# Side-chain swaps in a minibinder against an HxlR-family regulator

Target, an HxlR-family transcriptional regulator from Pseudomonadota: MTEDVRSPPADVFKEACISRRILESLADKWALLLIHRLASGPARTAELRRCIGGISEKMLIQTLRRLERNGFVVRRSFNEVPPRVEYSLTALGASLSEPIRAFDTWVERNIAAVTAAQQAFDGRKD

Starting minibinder, 64 residues: GLFAFFNLPKELRKRIARAIIDSYRAQAEENRRREKRGEPIEPFTKEMRAAFFIAQLLEKSLNQ

Modelled complex:
């Protein structure tokens, strides 16, 4: 009887299957930040721009389109005057929010130690 | 947090991603050796698995 818990876990996205194209679309800080924010609920582009400081409107739209194309985000247009447009996570997109949150937690716990180690390394004469 | 990480210089972000990947692989190799010796392994936490997943995404992006 063989259990997978002793070997390294398979990557959440297997490399041969979905991972090649999807990893490239997710290996972008704007994509990760957008998924992280949309895990709290739907948002309009103006809200997303405010939450993600430094993103241009062009980059925001390009990233949202990429996430929508790959099935992580859905765009909804409401019949209002003026029309209201919101983005939200799909079930697939929501499945990514947990590992992103765990990484966020890891960074909070460890960034000072990593920064200190780099500073110590850079201060050495080798 | 995640925002603080992305405010770091690109080279530091590369080093962090590489360090996470290397640490994860070293633990996996040690666990394989322990199993061969019949010793208890050190299981991966949910946070380590997530960090490994995200670090792989980051390294791929940063090494384009």
């Amino acid at each position: 009887m063989t259990e997978d818990v002793r070997s390294p876990p398979a990557d959440v996205f297997k490399e041969a299957c979905i991972s090649r194209r999807i990893l490239e679309s997710l290996a972008d800080k704007w994509a990760l930040l957008l998924i992280h924010r949309l895990a709290s609920g739907p948002a309009r582009t103006a809200e997303l721009r405010r939450c993600i400081g430094g993103i241009s409107e062009k980059m925001l739209i390009q990233t949202l389109r990429r996430l929508e194309r790959n099935g992580f985000v859905v765009r909804r247009s409401f019949n209002e005057v003026p029309p209201r447009v919101e983005y939200s996570l799909t079930a697939l997109g929501a499945s990514l929010s947990e590992p992103i949150r765990a990484f966020d937690t890891w960074v909070e716990r460890n960034i000072a130690a990593v920064t200190a180690a780099q500073q110590a390394f850079d201060g050495r004469k080798d | 947090g995640l925002f603080a990480f992305f405010n770091l210089p690109k080279e530091l972000r590369k080093r962090i991603a590489r360090a996470i990947i290397d640490s994860y692989r070293a633990q996996a190799e040690e666990n394989r050796r322990r199993e061969k010796r019949g010793e208890p392994i050190e299981p991966f936490t949910k946070e380590m698995r997530a960090a490994f997943f995200i670090a792989q995404l980051l390294e791929k992006s940063l090494n384009q």

The site was a largely helical, hydrophobic surface with charged residues around its rim. In the starting model, binder helix 1 lay against target L32, L33, H36 and F103, and reached target C51 and I52. Helix 2 covered target W106 and V114, while helix 3 ran from target E98 and P99 across to L23, E24 and A27.

None of these binders was made or assayed, so every structure and every effect on binding is a prediction. Each mutant was built from the current lead, initially the starting design, and compared with it. All swaps were in the binder.

## The N-terminus and the loop before helix 3

The first mutant, G to S at position 1, left computed binding about where it was. Glycine had only grazed target D104, V107 and E108, and serine did the same. The added hydroxyl apparently found little to do at this edge of the site, and the starting design remained the lead.

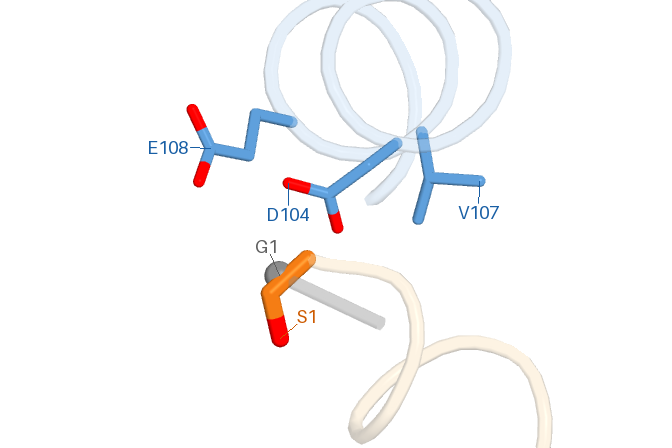
G to S at position 1, with the old side chain in gray, the new one in orange, and target D104, V107 and E108 in blue. The close-ups each come from a single predicted structure, whose polar contacts are dashed; only those that persist from model to model count as bonds in the text.

With I to Q at position 41, computed binding held level. Neither side chain made lasting contact with the target from this loop, which probably explains why a polar amide could stand in for a branched hydrocarbon. The swap was not kept.

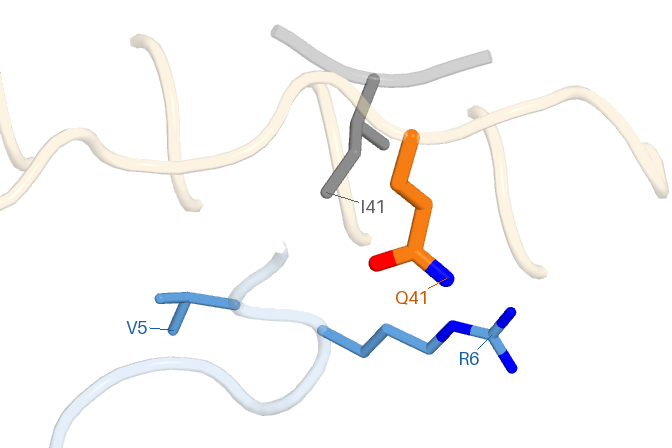
I to Q at position 41, shown with target V5 and R6.

F to D at position 44 made no appreciable difference to computed binding. The phenylalanine, in the same loop, had no regular partner on the target, so there may have been little to lose. The mutant could not be placed reliably, leaving the aspartate's surroundings unknown, and the lead was unchanged.

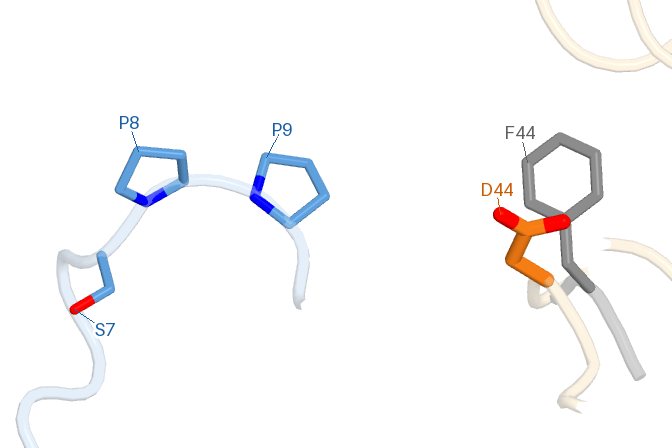
F to D at position 44, shown with target S7, P8 and P9.

## Around target F103

Swapping L to V at position 58 sent computed binding up. Both residues rested on target F103 from helix 3. Elsewhere, binder K60 gained a salt bridge to target E24, while binder R13 came close to the like-charged target K29. The shorter valine may have let the helix settle more comfortably while preserving a hydrophobic contact with the ring. This mutant became the current lead.

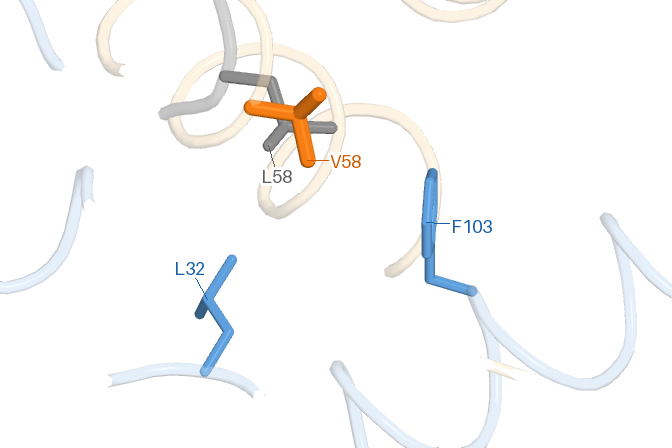
L to V at position 58, with target L32 and F103.

F to Y at position 5 left computed binding essentially flat. Tyrosine kept the ring's contacts with target F103 and V107, and its backbone formed a hydrogen bond to target D104. Meanwhile, binder L2 lost target L33 and binder L12 lost target Q118. Either ring seemed to suit this patch, with gains and losses perhaps cancelling, and phenylalanine stayed.

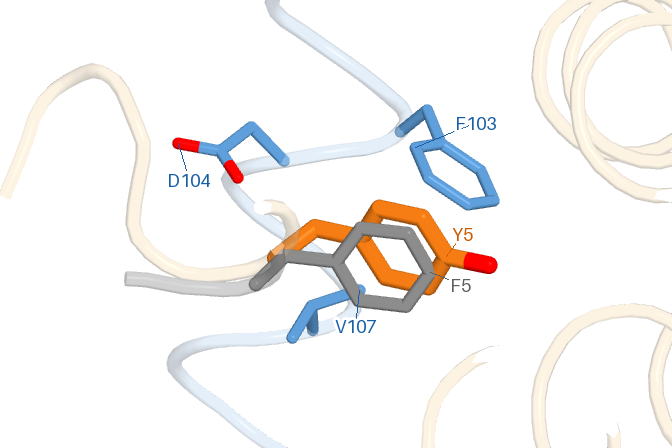
F to Y at position 5, with target F103, D104 and V107.

## Near the ends of the target chain

Computed binding was about the same after F to K at position 52. The phenylalanine on helix 3 had leaned on target P9, whereas lysine found no stable contact. The binder shifted, bringing its A55 onto target F103 and breaking the bridge from its K60 to target E24. The contact with the proline appeared dispensable, but the swap was not carried forward.

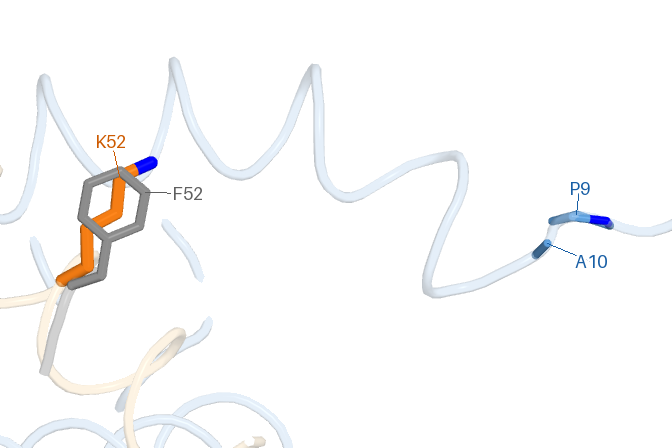
F to K at position 52, with target P9 and A10.

R to Q at position 15 hardly moved computed binding. From helix 2, arginine had lain along target Q118 and F121 and formed a salt bridge with target D122; glutamine kept none of this. Binder F52 picked up target D11, and binder R25 approached the like-charged target K14. Salt bridges at a rim often contribute little because water competes for both charges, which may have applied here. The lead kept arginine.

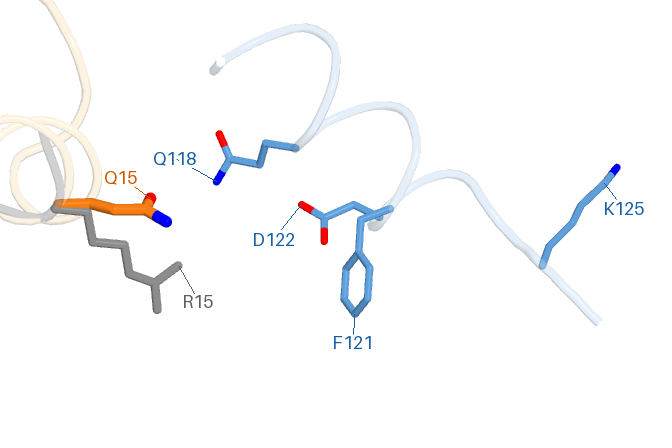
R to Q at position 15, with target Q118, F121, D122 and K125.

## The end of helix 3

Computed binding went down with S to V at position 61. Serine had sat against A27 and D28 in a target loop, and in the starting model it had hydrogen-bonded to the backbone of that alanine. Valine is bulkier and has no hydroxyl, so it plausibly fitted this spot less well, although the mutant gave no dependable pose to confirm that. It was set aside.

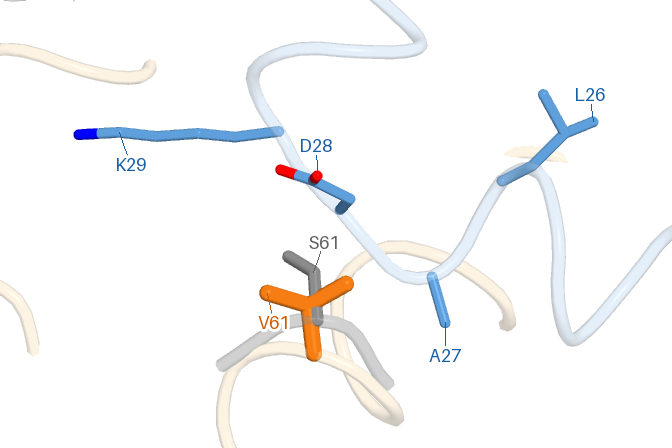
S to V at position 61, with target L26, A27, D28 and K29.

The next mutant combined I to V at position 41 with S to L at position 61, and computed binding fell. In the current lead, I41 touched target R6 and S61 touched target A27 and D28; the mutant's placement was too uncertain to read. Position 61 was the likelier cause, since valine there had been unfavorable and position 41 had accepted glutamine, but the effects were not separated. Neither swap was kept.

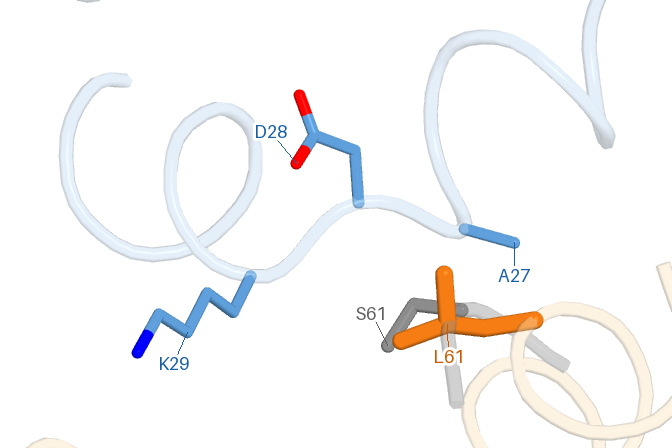
S to L at position 61, with target A27, D28 and K29.

## Helix 1 and the patch around target L33

L to V at position 2 lowered computed binding. Leucine had reached among target L33, H36, F103 and D104, with its backbone hydrogen-bonded to that aspartate. No trustworthy pose emerged for the mutant. Valine is a carbon shorter and less suited to a helix, so it may have failed to span this patch or unsettled the start of helix 1. Leucine was retained.

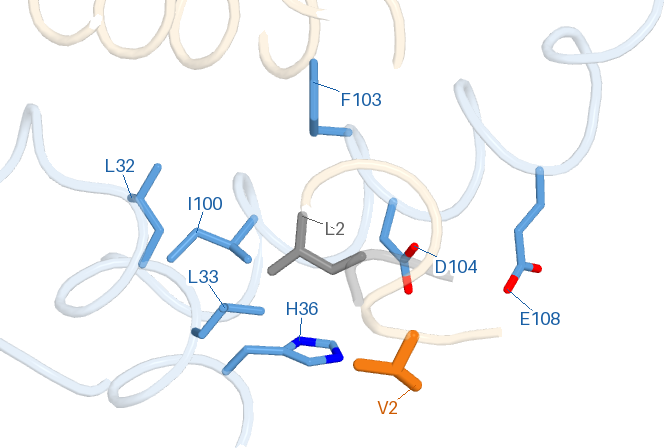
L to V at position 2, laid onto the lead's pose, with target L32, L33, H36, I100, F103, D104 and E108.

Pairing L to G at position 2 with F to V at position 6 brought computed binding down. Glycine removed the side chain that had bridged target L33 and F103, and valine replaced a ring that had covered target K29 and L33. Loss of hydrophobic bulk was a reasonable explanation, though the complex could not be modelled with confidence and neither swap's share was known. The lead stood.

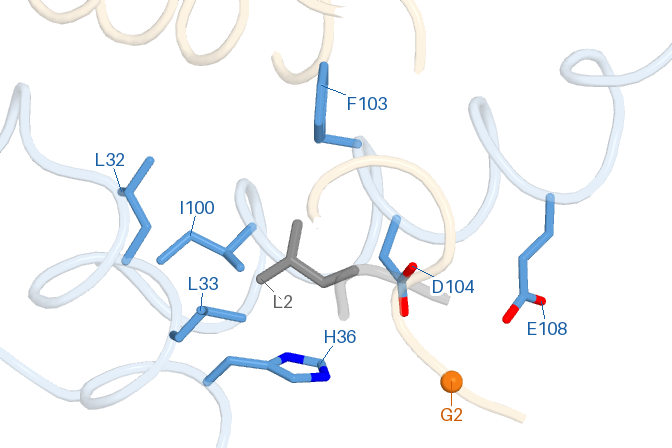
L to G at position 2, laid onto the lead's pose, with target L32, L33, H36, I100, F103, D104 and E108.

## The charged rim

When G to S at position 1 came together with K to M at position 60, computed binding went up. The backbone at position 1, already hydrogen-bonded to target E108 in the current lead, now also bonded to target D104. Lysine had touched target F13, E24 and A27, forming a salt bridge with the glutamate but also sitting near the positive target R20. Methionine rested on target A27, shedding both the attraction and the repulsion.

Elsewhere, binder L2 traded packing against target D104 for target L32, binder A55 met target F103, and binder R13 moved away from target K29. Serine alone had made no difference in the starting design, which hinted that an uncharged side chain at position 60 mattered more, but methionine was never tried alone. Both swaps entered the current lead.

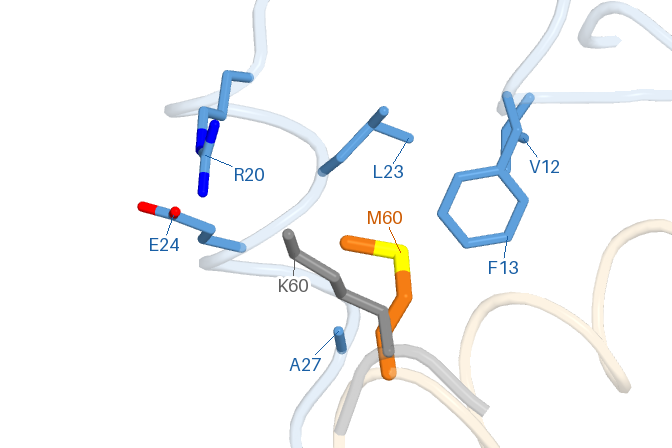
K to M at position 60, with target V12, F13, R20, L23, E24 and A27.

## The hydrophobic face across the binder's helices

A mutant carrying F to W at position 5 and V to I at position 58 showed a drop in computed binding. Tryptophan still met target F103 and V107, and isoleucine still met target F103. Binder L57 gained target L23, but binder L2, F3 and F6 lost target I100, H36 and L32, respectively. Extra bulk around target F103 may have eased helix 1 out of place, with either swap or both responsible. Both were dropped.

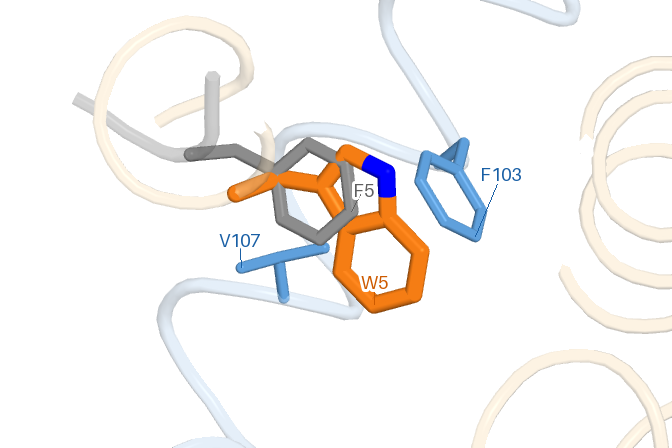
F to W at position 5, with target F103 and V107.

I to W at position 20 pushed computed binding down. Isoleucine on helix 2 had touched both target F103 and W106, whereas the new indole touched only the latter. Binder A51 gained target A102 and F103, but binder L2 lost target L32, and binder R13 again neared target K29. The large ring probably could not fit where isoleucine had, and it was not adopted.

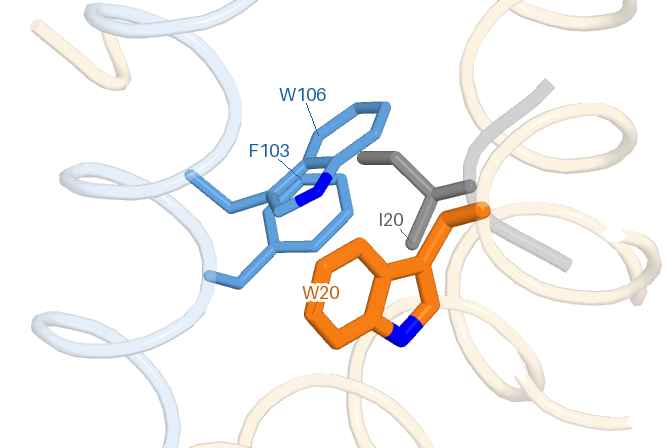
I to W at position 20, with target F103 and W106.

Computed binding declined with F to E at position 3 plus F to L at position 53. Binder F3 had covered target L33, H36, C51 and I52, of which glutamate kept only L33. At position 53, contact moved from target V12 to P99. Binder L57 gained target L23, while binder A55 lost target F103 and binder S61 lost target D28. Putting a carboxylate on a mostly nonpolar patch looked costly, although the smaller residue at position 53 could also have contributed. The lead kept both rings.

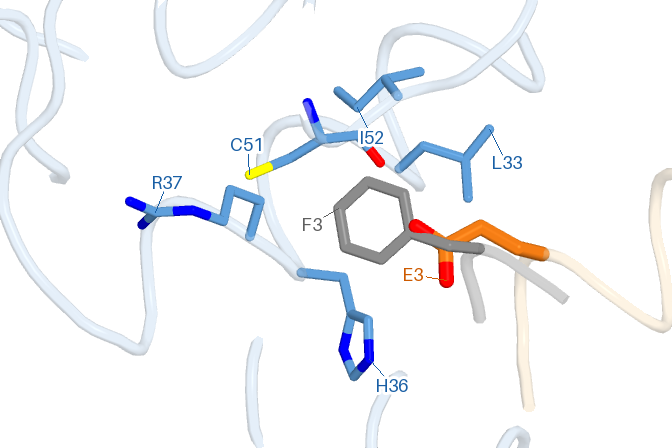
F to E at position 3, with target L33, H36, R37, C51 and I52.

After A to G at position 50, computed binding went up by a large margin. The alanine methyl had pressed on target P99, while glycine only brushed target P99 and A102. The contacts did not explain so large a gain. Glycine usually destabilizes a helix, but removing the methyl may have relieved crowding between helix 3 and the target. This mutant became the current lead.

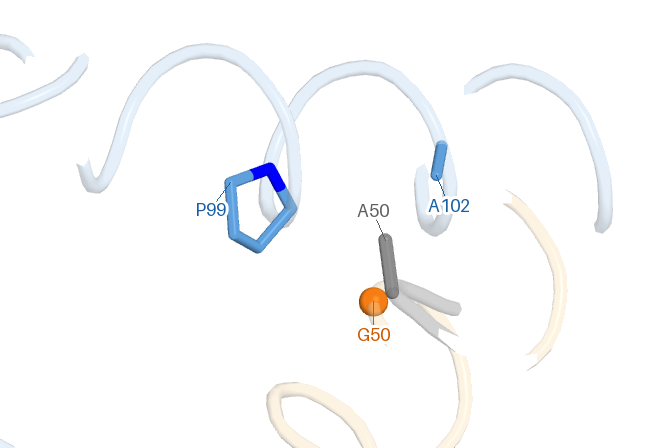
A to G at position 50, with target P99 and A102.

I to F at position 16 took computed binding down. Isoleucine on helix 2 had nestled against target V107 and I111; phenylalanine lay against target W106, N110 and V114 instead. The backbone of binder S1 gained a hydrogen bond to target D104, and binder L12 reached target Q118. These additions apparently did not make up for the lost aliphatic fit, so isoleucine stayed.

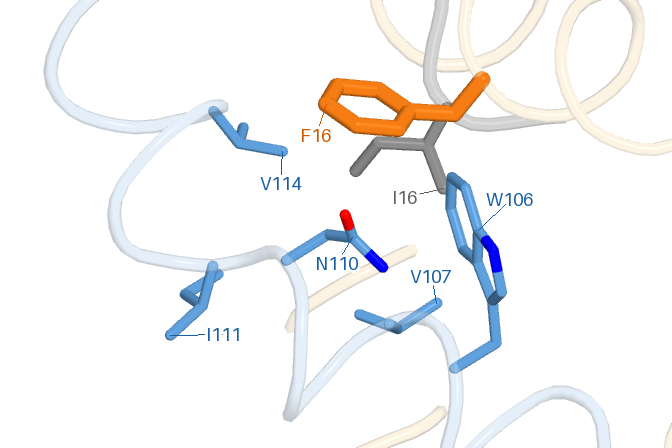
I to F at position 16, with target W106, V107, N110, I111 and V114.

## Helix 3 beside target V12 and F13

For F to Q at position 53, computed binding fell. The ring had lain against target V12 and L23, whereas glutamine touched target F13 instead, and binder L57 lost target A27. A polar amide was probably a poor substitute between those nonpolar side chains. This was consistent with the earlier decline in the mutant carrying leucine here, and phenylalanine was retained.

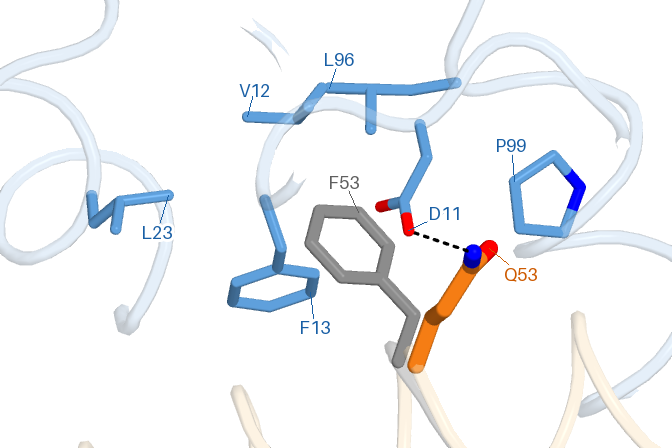
F to Q at position 53, with target D11, V12, F13, L23, L96 and P99.

Q to H at position 56 left computed binding roughly unchanged. Glutamine had touched target V12 and hydrogen-bonded to its backbone. Histidine leaned on target F13 instead, while the backbone of binder S1 gained a hydrogen bond to target D104. The two ways of meeting this target loop seemed comparable, and the lead kept glutamine.

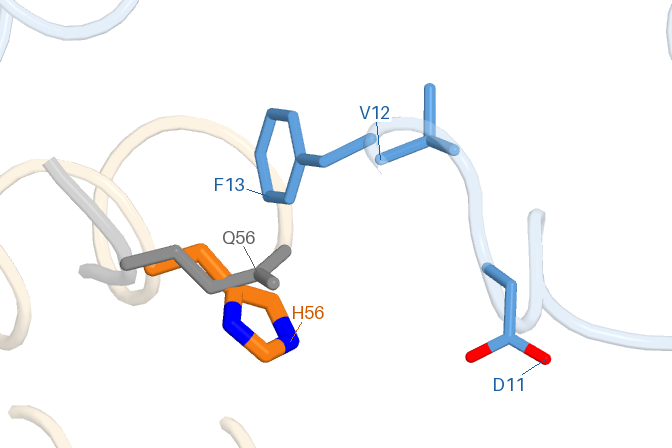
Q to H at position 56, with target D11, V12 and F13.

## The whole interface

The best design overall carried G to S at position 1, A to G at position 50, L to V at position 58 and K to M at position 60. Its computed binding was far above that of the start, and its interface was predicted with confidence.

Its sequence: SLFAFFNLPKELRKRIARAIIDSYRAQAEENRRREKRGEPIEPFTKEMRGAFFIAQLVEMSLNQ

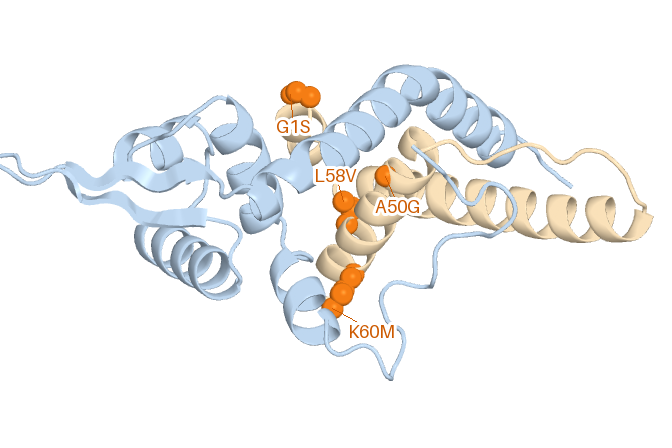
The whole final complex, with the target in pale blue, the binder in pale orange and the side chains that differ from the start as orange spheres.

The predictions favored a closely fitted hydrophobic face centered on target F103. On binder helix 1, that meant leucine at position 2 to span target L33 and F103, with phenylalanines at positions 3 and 6 around target L33. Position 5 accepted either phenylalanine or tyrosine. On helix 2, isoleucines at positions 16 and 20 suited the surface from target F103 to I111 better than the larger aromatics tried.

On helix 3, the predictions favored glycine at position 50 opposite target P99, phenylalanine at 53 beside target V12 and L23, compact valine at 58, and small, polar serine at 61. Binder I54 lay on target P99, I100 and F103 but was never varied. Methionine at 60 was favored in company with serine at 1. Single swaps at binder positions 15, 41, 44, 52 and 56 made little difference, suggesting room for variation there.

The changes to avoid, as predicted, were shortening binder L2, putting large rings at positions 16 or 20, making position 53 polar, and placing a larger hydrophobe at 61. On the weaker evidence of paired swaps, the predictions also disfavored a negative charge at position 3, a smaller residue at 6, and added bulk at 5 and 58 together.